# Side-chain changes in a minibinder against a Desulfovibrio vulgaris Hpt domain

An arginine, with its long side chain and positively charged tip, marked one edge of the site on this Hpt domain protein from Desulfovibrio vulgaris. Beyond it lay a largely helical surface of leucine, phenylalanine and threonine, bordered by acidic residues. The starting design was a helical minibinder of 77 residues.

Target sequence: MATLDVQVVLDRLHGDRAFLGELYETFLEDFERRMSRMTADFSSGDREALARQAHSLKGAAATIGATDLHLAAASLDALCRNRQEDEIPGQWGKVVHAAQDARDAMLAWLAEERAAAGSPANS

Starting binder: MLTPEEAEKKFGDPFAYIIFALVDKVYRILKSKKISDKEKKEFLEKIKDKLKKLSEKSKDKKDAEIFRLAYEDLKKL

The predicted pose of the binder on its target:
Amino acid sequence: MATLDVQVVLDRLHGDRAFLGELYETFLEDFERRMSRMTADFSSGDREALARQAHSLKGAAATIGATDLHLAAASLDALCRNRQEDEIPGQWGKVVHAAQDARDAMLAWLAEERAAAGSPANS
Amino acid sequence: MLTPEEAEKKFGDPFAYIIFALVDKVYRILKSKKISDKEKKEFLEKIKDKLKKLSEKSKDKKDAEIFRLAYEDLKKL
């Protein structure tokens, strides 16, 4: 699944699903702060700062298996560095959309993990 | 102590970013006034144990070093 490839990340963690959950929660805590910074950089027109943030997001997305977000962030990074101003607003919209999809996918995965792990309420 | 950005740059790998973002989260939890000392210690030791085991299990030397350095940062706490 291009939105979130869970198995790629699990393989690096030697199958530790609980630790993957900790990483997703950590990414999600940082997500709002990162998106706020990128939004400010986009709105101010600071293309060098936006490129740096897109590069960072590209890397983070690859790490959590968010392939669509990775590709969208990589494209935004390149557009900013190549000064392709006419294309930047459209690509920014694609990054925002892909980031929201990745967030939703991580939240859904965490919810399924909590349900599958069982809780005292289920026993 | 490496920031997530510094770790990513050091290893040339975004995986280091998220691992060191987790390290930062542990540090923030330890400073919280809303979490008991017992809960802080349990969380810290849990994450340290996982990082140590991952550093030992990883056949990829870069991954092992990422996990080892993150473990060493938490060991200081």

All structures and outcomes here were computed rather than measured, with each variant judged by how favorable its predicted interface looked.

In the starting model, the binder's second helix ran across target L13, F19, L23 and T63 and reached E29. Its third helix lay along target H14, D16, F19 and E22, while binder D13 and D63 formed salt bridges with target R12. Each trial was made on, and compared with, the working design, meaning the best one up to that point.

## Trial 1: F15→Y

With binder F15→Y, predicted affinity was lower. The phenylalanine, early in the second helix, had rested against target R12, L13 and T63, with a backbone hydrogen bond to T63. Tyrosine still met R12 and T63 but lost L13 and that bond. Its added hydroxyl may have fitted poorly beside the nonpolar leucine. F15 was retained.

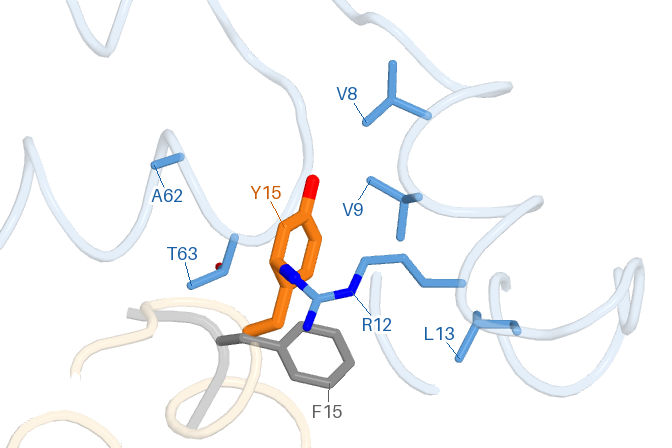
F15→Y beside target R12, L13 and T63, with the old side chain in gray, the new one in orange and target residues in blue. The close-ups each come from a single predicted structure, whose polar contacts are dashed; the discussion ignores those that don't recur across predictions.

## Trial 2: K50→H

Changing K50→H in the binder's third helix increased predicted affinity. Lysine had formed a salt bridge with target D16 and leaned on F19. Histidine hydrogen-bonded to D16 and lay against both residues, suggesting that a compact polar ring suited this boundary between an acid and an aromatic group.

The gain came even though binder F15 lost its backbone bond to target T63, binder K25 lost its salt bridge to target E22, and binder K62 approached the like-charged target R12. H50 entered the working design.

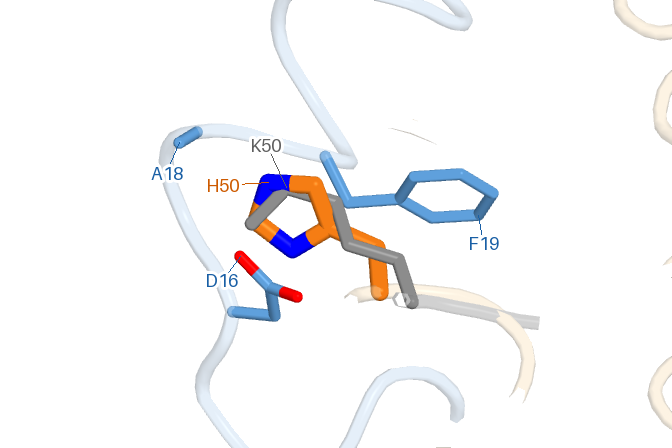
K50→H with target D16, A18 and F19.

## Trial 3: I19→K and K62→L

Together, binder I19→K and K62→L ranked far worse. I19 had covered target F19 and L23 from the second helix, whereas K19 found no lasting partner. L62, in the fourth helix, removed the like-charge pairing with target R12 but made no contact of its own.

The binder moved on the target, with its F15 leaving target L13 and its I18 leaving target T26 and F27. A charge facing a hydrophobic patch was the likelier cause, though neither change was tested alone. Both were dropped.

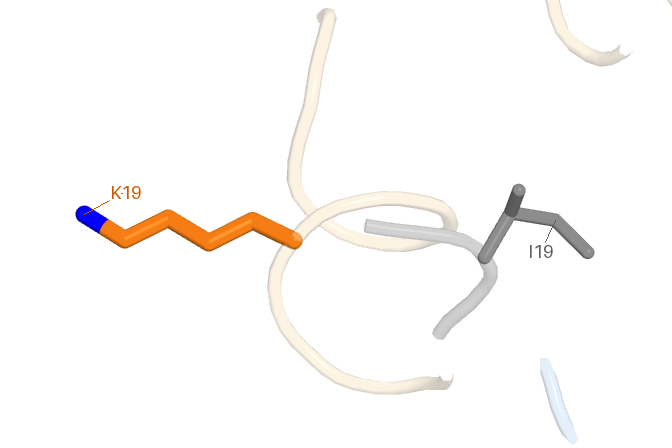
I19→K, with the earlier binder superimposed on the variant's pose and no target residue near enough to be drawn.

## Trial 4: I18→D

Binder I18→D was predicted to destabilize the complex. The isoleucine had reached from the second helix to target T26 and F27. Aspartate instead touched T63 and hydrogen-bonded to it. That bond probably could not repay the loss of nonpolar contact and the cost of drawing a carboxylate away from water. I18 stayed.

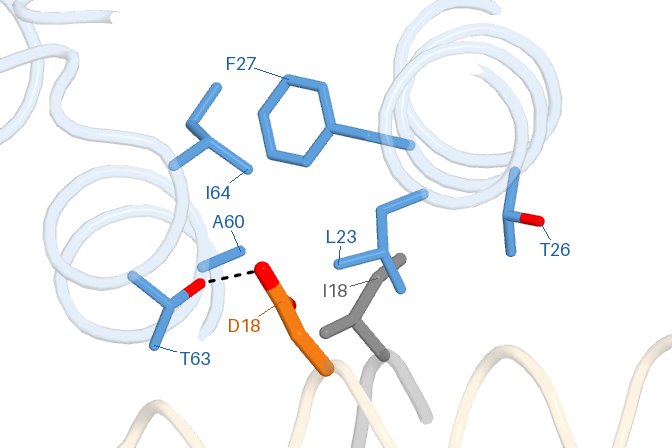
I18→D among target L23, T26, F27, A60 and T63.

## Trial 5: P14→K

Predicted affinity was essentially unchanged by P14→K, at the start of the binder's second helix. Proline had sat against target G59 and T63. Lysine lay over G59 and A60 and hydrogen-bonded to S56, but brought its positive charge near R34. Binder I18 also lost touch with target T26. The gains and losses may have cancelled, and proline was kept.

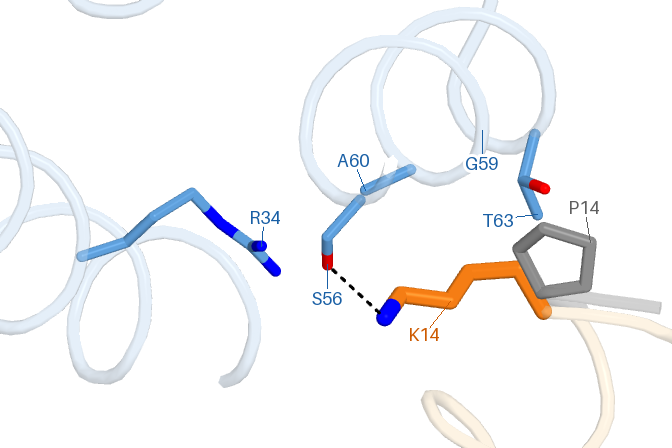
P14→K near target R34, S56, G59, A60 and T63.

## Trial 6: F15→N and K62→D

The binder carrying F15→N and K62→D ranked much lower. Of the phenylalanine's target partners, R12, L13 and T63, the small polar asparagine kept only T63. D62 did not engage R12 despite its opposite charge, and binder D13 lost its salt bridge to that arginine.

As with tyrosine, position 15 had let go of target L13, which made the missing phenyl ring a plausible cause, although D62 could have contributed. Neither change was kept.

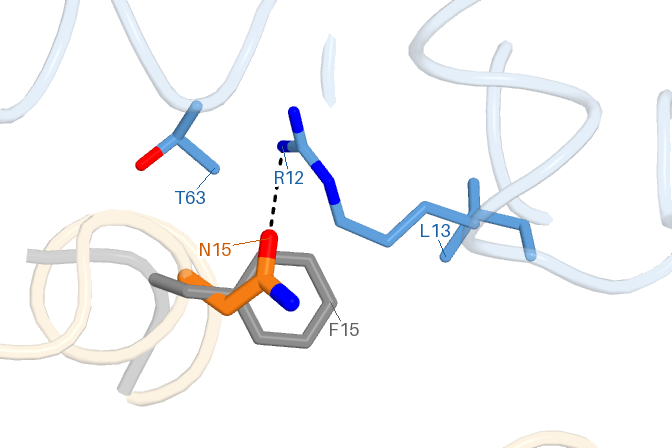
F15→N with target R12, L13 and T63.

## Trial 7: R28→V

Binder R28→V ranked about level with the working design. Valine gave up the arginine's salt bridge from the second helix to target E29, while binder F15 regained its backbone bond to target T63 and binder I18 also touched that threonine. The bridge was either worth little at the rim of the site or offset by these adjustments. R28 remained.

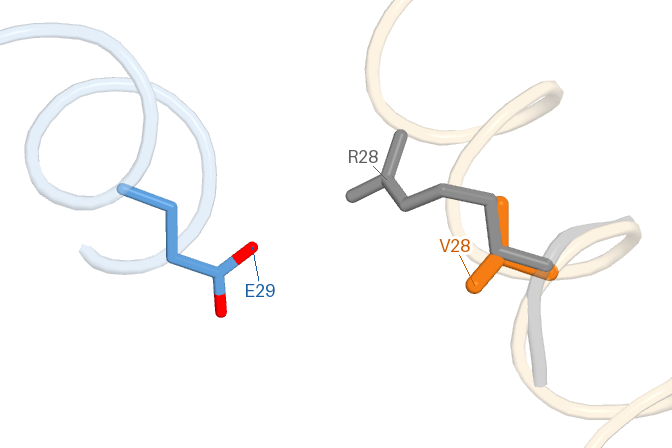
R28→V opposite target E29.

## Trial 8: K25→Y and S58→L

Predicted affinity decreased sharply with binder K25→Y and S58→L. K25, in the second helix, had formed salt bridges with target E25 and E29, while tyrosine merely rested against E29. In a binder loop, S58 had hydrogen-bonded to target H14, which leucine could only touch. Binder I18 also slid from target T26 and F27 to A60.

Each change removed polar pairing, so either could have been responsible. Both were discarded.

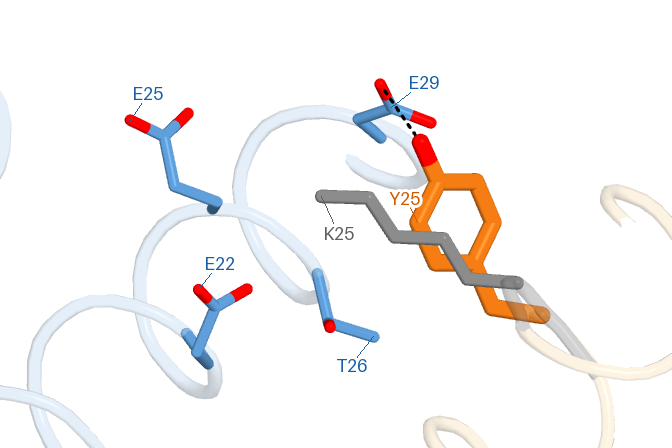
K25→Y facing target E22, E25, T26 and E29.

## Trial 9: L22→V and F43→Q

Combining binder L22→V with F43→Q was predicted to destabilize the complex considerably. L22 had extended from the second helix to target F19, E22 and L23, but the shorter valine only grazed F19 and L23. In the third helix, glutamine lost the contact that F43 had made with target E22. Binder F15 also came away from target L13.

Less hydrophobic coverage at the center of the site seemed a reasonable explanation, without separating the two changes. Neither was adopted.

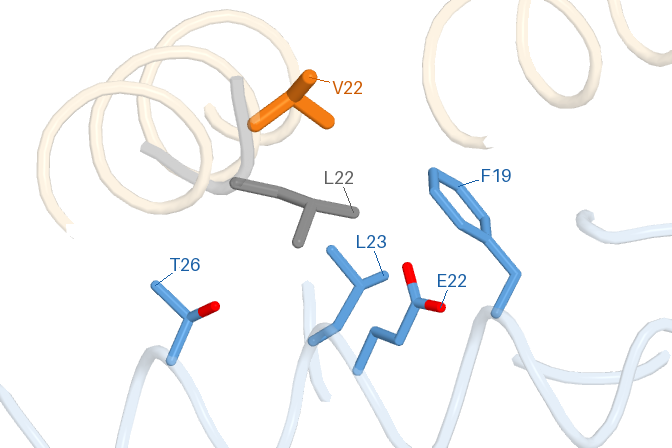
L22→V with target F19, E22, L23 and T26.

## Trial 10: K46→R

Swapping K46→R in the binder's third helix made no appreciable difference to predicted affinity. Arginine preserved the salt bridge to target E22, although neighboring binder F43 lost its contact with that glutamate. Either positive side chain appeared to serve, and lysine stayed.

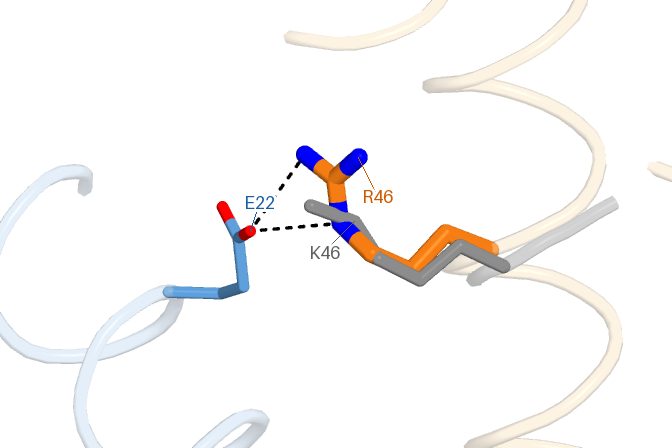
K46→R beside target E22.

## Trial 11: I18→V and A21→S

Binder I18→V and A21→S, both in the second helix, together ranked higher. Where isoleucine had met target T26 and F27, valine settled against L23, A60 and T63. Serine only brushed target T26, as alanine had. Binder F15 recovered its backbone bond to target T63, and binder K25 came to lie against target T26.

A smaller nonpolar residue at 18 may have let the helix seat better, but the gain could be assigned only to the pair. Both joined H50 in the working design.

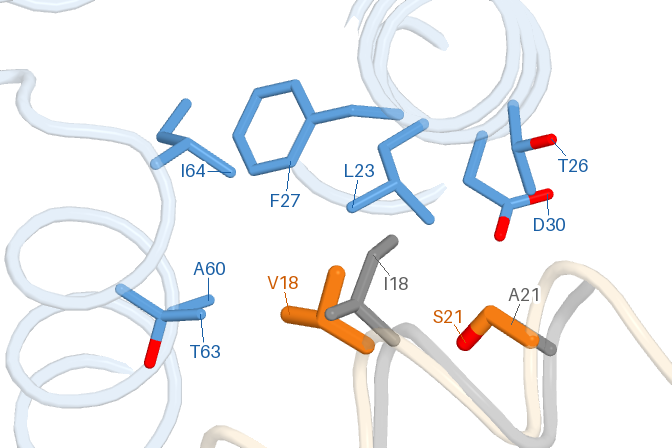
I18→V and A21→S with target L23, T26, F27, A60 and T63.

## Trial 12: F43→W

Predicted affinity was lower for binder F43→W. The phenylalanine now made only glancing contact with target E22, whereas tryptophan pressed against it and added a hydrogen bond. However, binder L22 lost its own contact with that glutamate. The larger ring may have disturbed the neighboring fit by more than the bond was worth. F43 was retained.

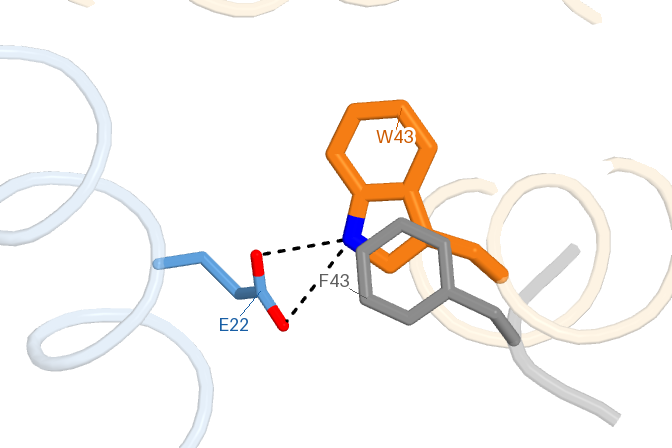
F43→W next to target E22.

## Trial 13: K31→E and F43→W

Pairing binder K31→E with F43→W ranked worse than the working design. Position 31, in the second helix, had no persistent target contact with either charge. Tryptophan again touched and hydrogen-bonded to target E22.

This time binder L22 kept its contacts, so their loss could not be the general explanation for tryptophan's cost. The contacts left that cost unexplained, and both changes were dropped.

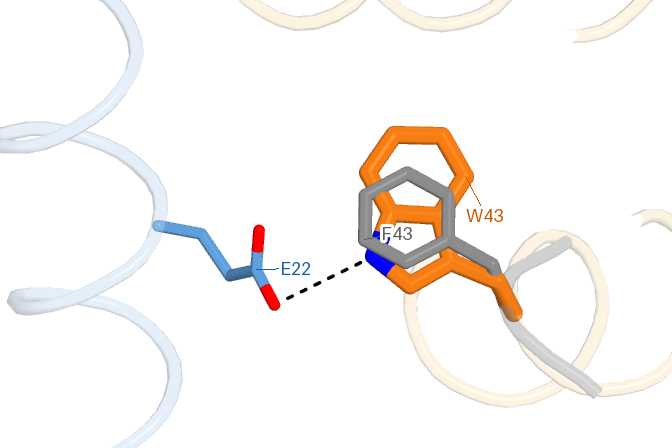
F43→W and target E22 in the variant that also carried K31→E.

## Trial 14: D24→A

Binder D24→A left the ranking about where it was. Neither side chain engaged the target from this point on the second helix, so removing the charge apparently mattered little to the interface. D24 stayed.

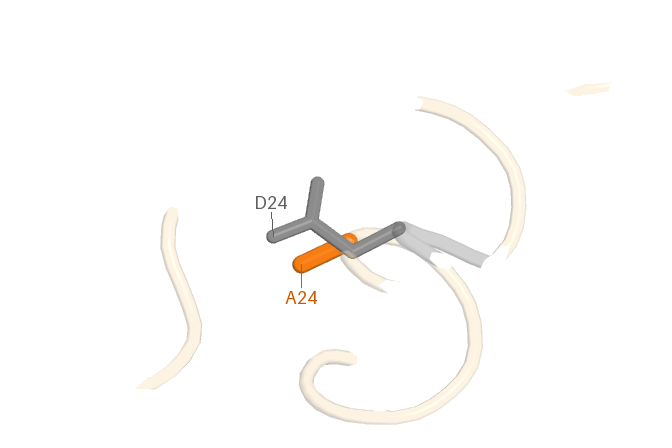
D24→A, with no target residue close enough to be drawn.

## Trial 15: L54→F

With L54→F in the binder's third helix, predicted affinity decreased steeply. Leucine had fitted against target L13 and F19. Phenylalanine kept both and also reached H14 and D16, but binder H50 no longer lay against target D16, and binder L22 and I47 lost target E22. The bigger ring probably propped the neighboring side chains away from the surface. Leucine was kept.

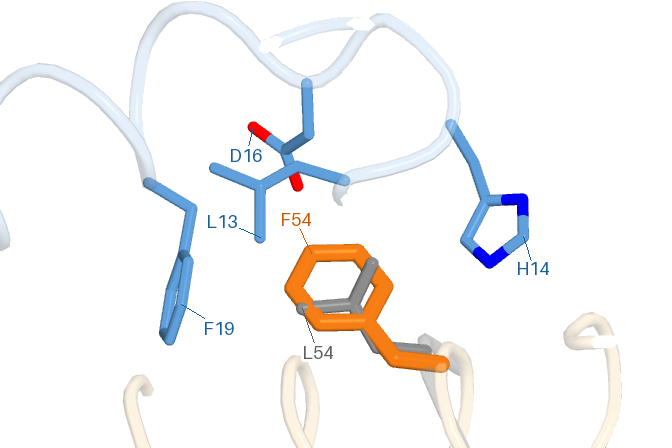
L54→F among target L13, H14, D16 and F19.

## Trial 16: D63→E

Binder D63→E, in the fourth helix, ranked far lower. Like aspartate, glutamate lay against target R12 and formed a salt bridge with it, so the contacts did not explain the drop. The extra methylene might have imposed a less favorable geometry. D63 remained.

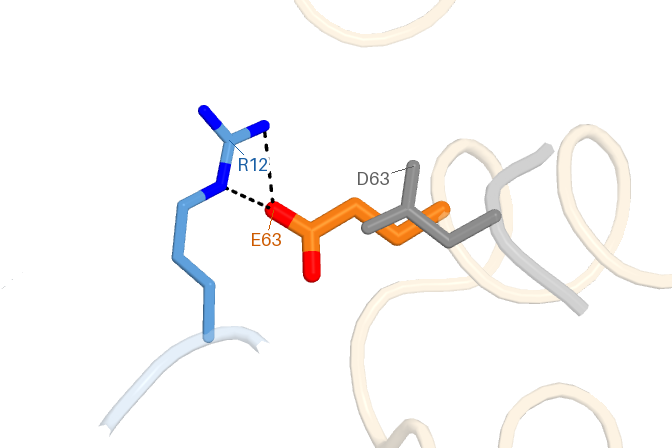
D63→E with target R12.

## Trial 17: K25→Q and D63→P

Binder K25→Q and D63→P were jointly predicted to cause a large loss of stability in the complex. Glutamine still touched target T26 but lost the lysine's salt bridge to E29. Proline abandoned target R12 and may also have distorted the fourth helix, since it cannot donate a backbone hydrogen bond.

The binder repositioned, and its F15 lost both target L13 and the backbone bond to target T63. The effects of the two changes could not be separated, and neither was carried forward.

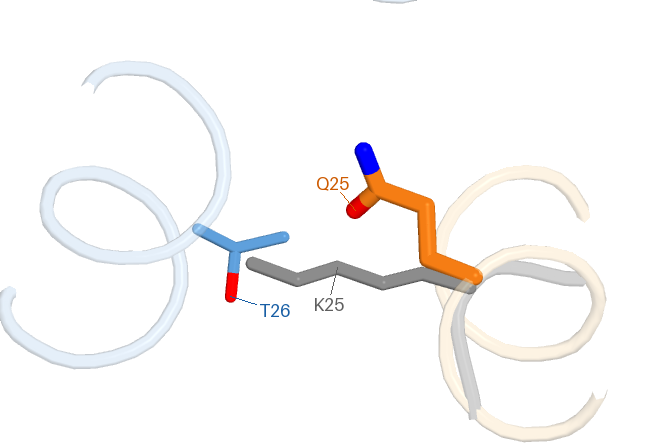
K25→Q near target T26, with the earlier binder superimposed on the variant's pose.

## Trial 18: D63→Q

Predicted affinity was much lower with binder D63→Q. Glutamine remained against target R12 and hydrogen-bonded to both its side chain and backbone, but the salt bridge was gone. Since glutamate had kept the charge and also fared badly, the position seemed to favor the short aspartate specifically. D63 was retained.

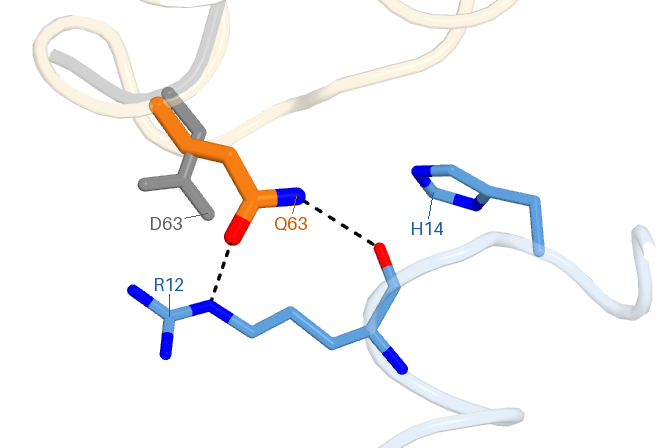
D63→Q beside target R12 and H14.

## Trial 19: L22→R and H50→Y

The combination of binder L22→R and H50→Y ranked far worse. No reliable arrangement of the complex emerged, so the new contacts could not be read. L22 had covered target F19, E22 and L23, while H50 had touched target F19 and hydrogen-bonded to target D16. A charge at the hydrophobic center or a larger ring beside D16 could each have been disruptive. Both changes were discarded.

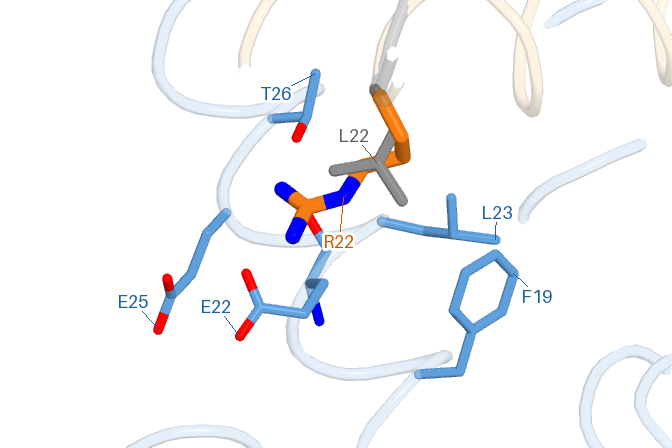
L22→R with target F19, E22, L23, E25 and T26, the variant superimposed on the earlier design's pose.

## The resulting design

The best design overall came from trial 11 and carried I18→V, A21→S and K50→H. It ranked far better than the starting binder, and its interface was predicted with confidence.

Final binder: MLTPEEAEKKFGDPFAYVIFSLVDKVYRILKSKKISDKEKKEFLEKIKDHLKKLSEKSKDKKDAEIFRLAYEDLKKL

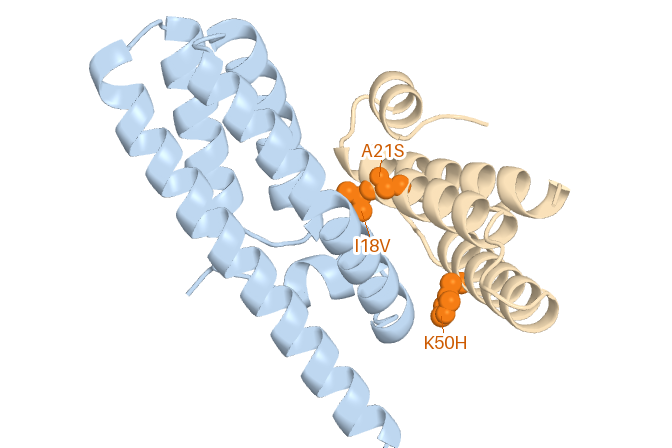
The final complex, with the target in pale blue, the binder in pale orange and side chains that differ from the start as orange spheres.

## What this target wants from a binder

The predictions favored closely fitted hydrophobic side chains over target L13, F19 and L23. Binder F15 was preferred to tyrosine and L54 to the larger phenylalanine. I19 and L22 completed this core, though they were changed only in paired trials. Position 18 favored a nonpolar residue over aspartate, with valine alongside S21 the best combination tried.

Around the core, the predictions favored aspartate at binder position 63 for target R12 and histidine at 50 for target D16 and F19. Paired trials gave weaker support to keeping binder K25 opposite target E29 and binder S58 beside target H14. Binder position 46 accepted either lysine or arginine against target E22, and positions 14, 24 and 28 tolerated the substitutions tried.

The changes to avoid, by these predictions, were charged or polar groups in the hydrophobic core, extra bulk at binder positions 43 and 54, and any of the tested replacements for D63. An added hydrogen bond or a wider spread of contacts was not enough by itself to raise predicted affinity.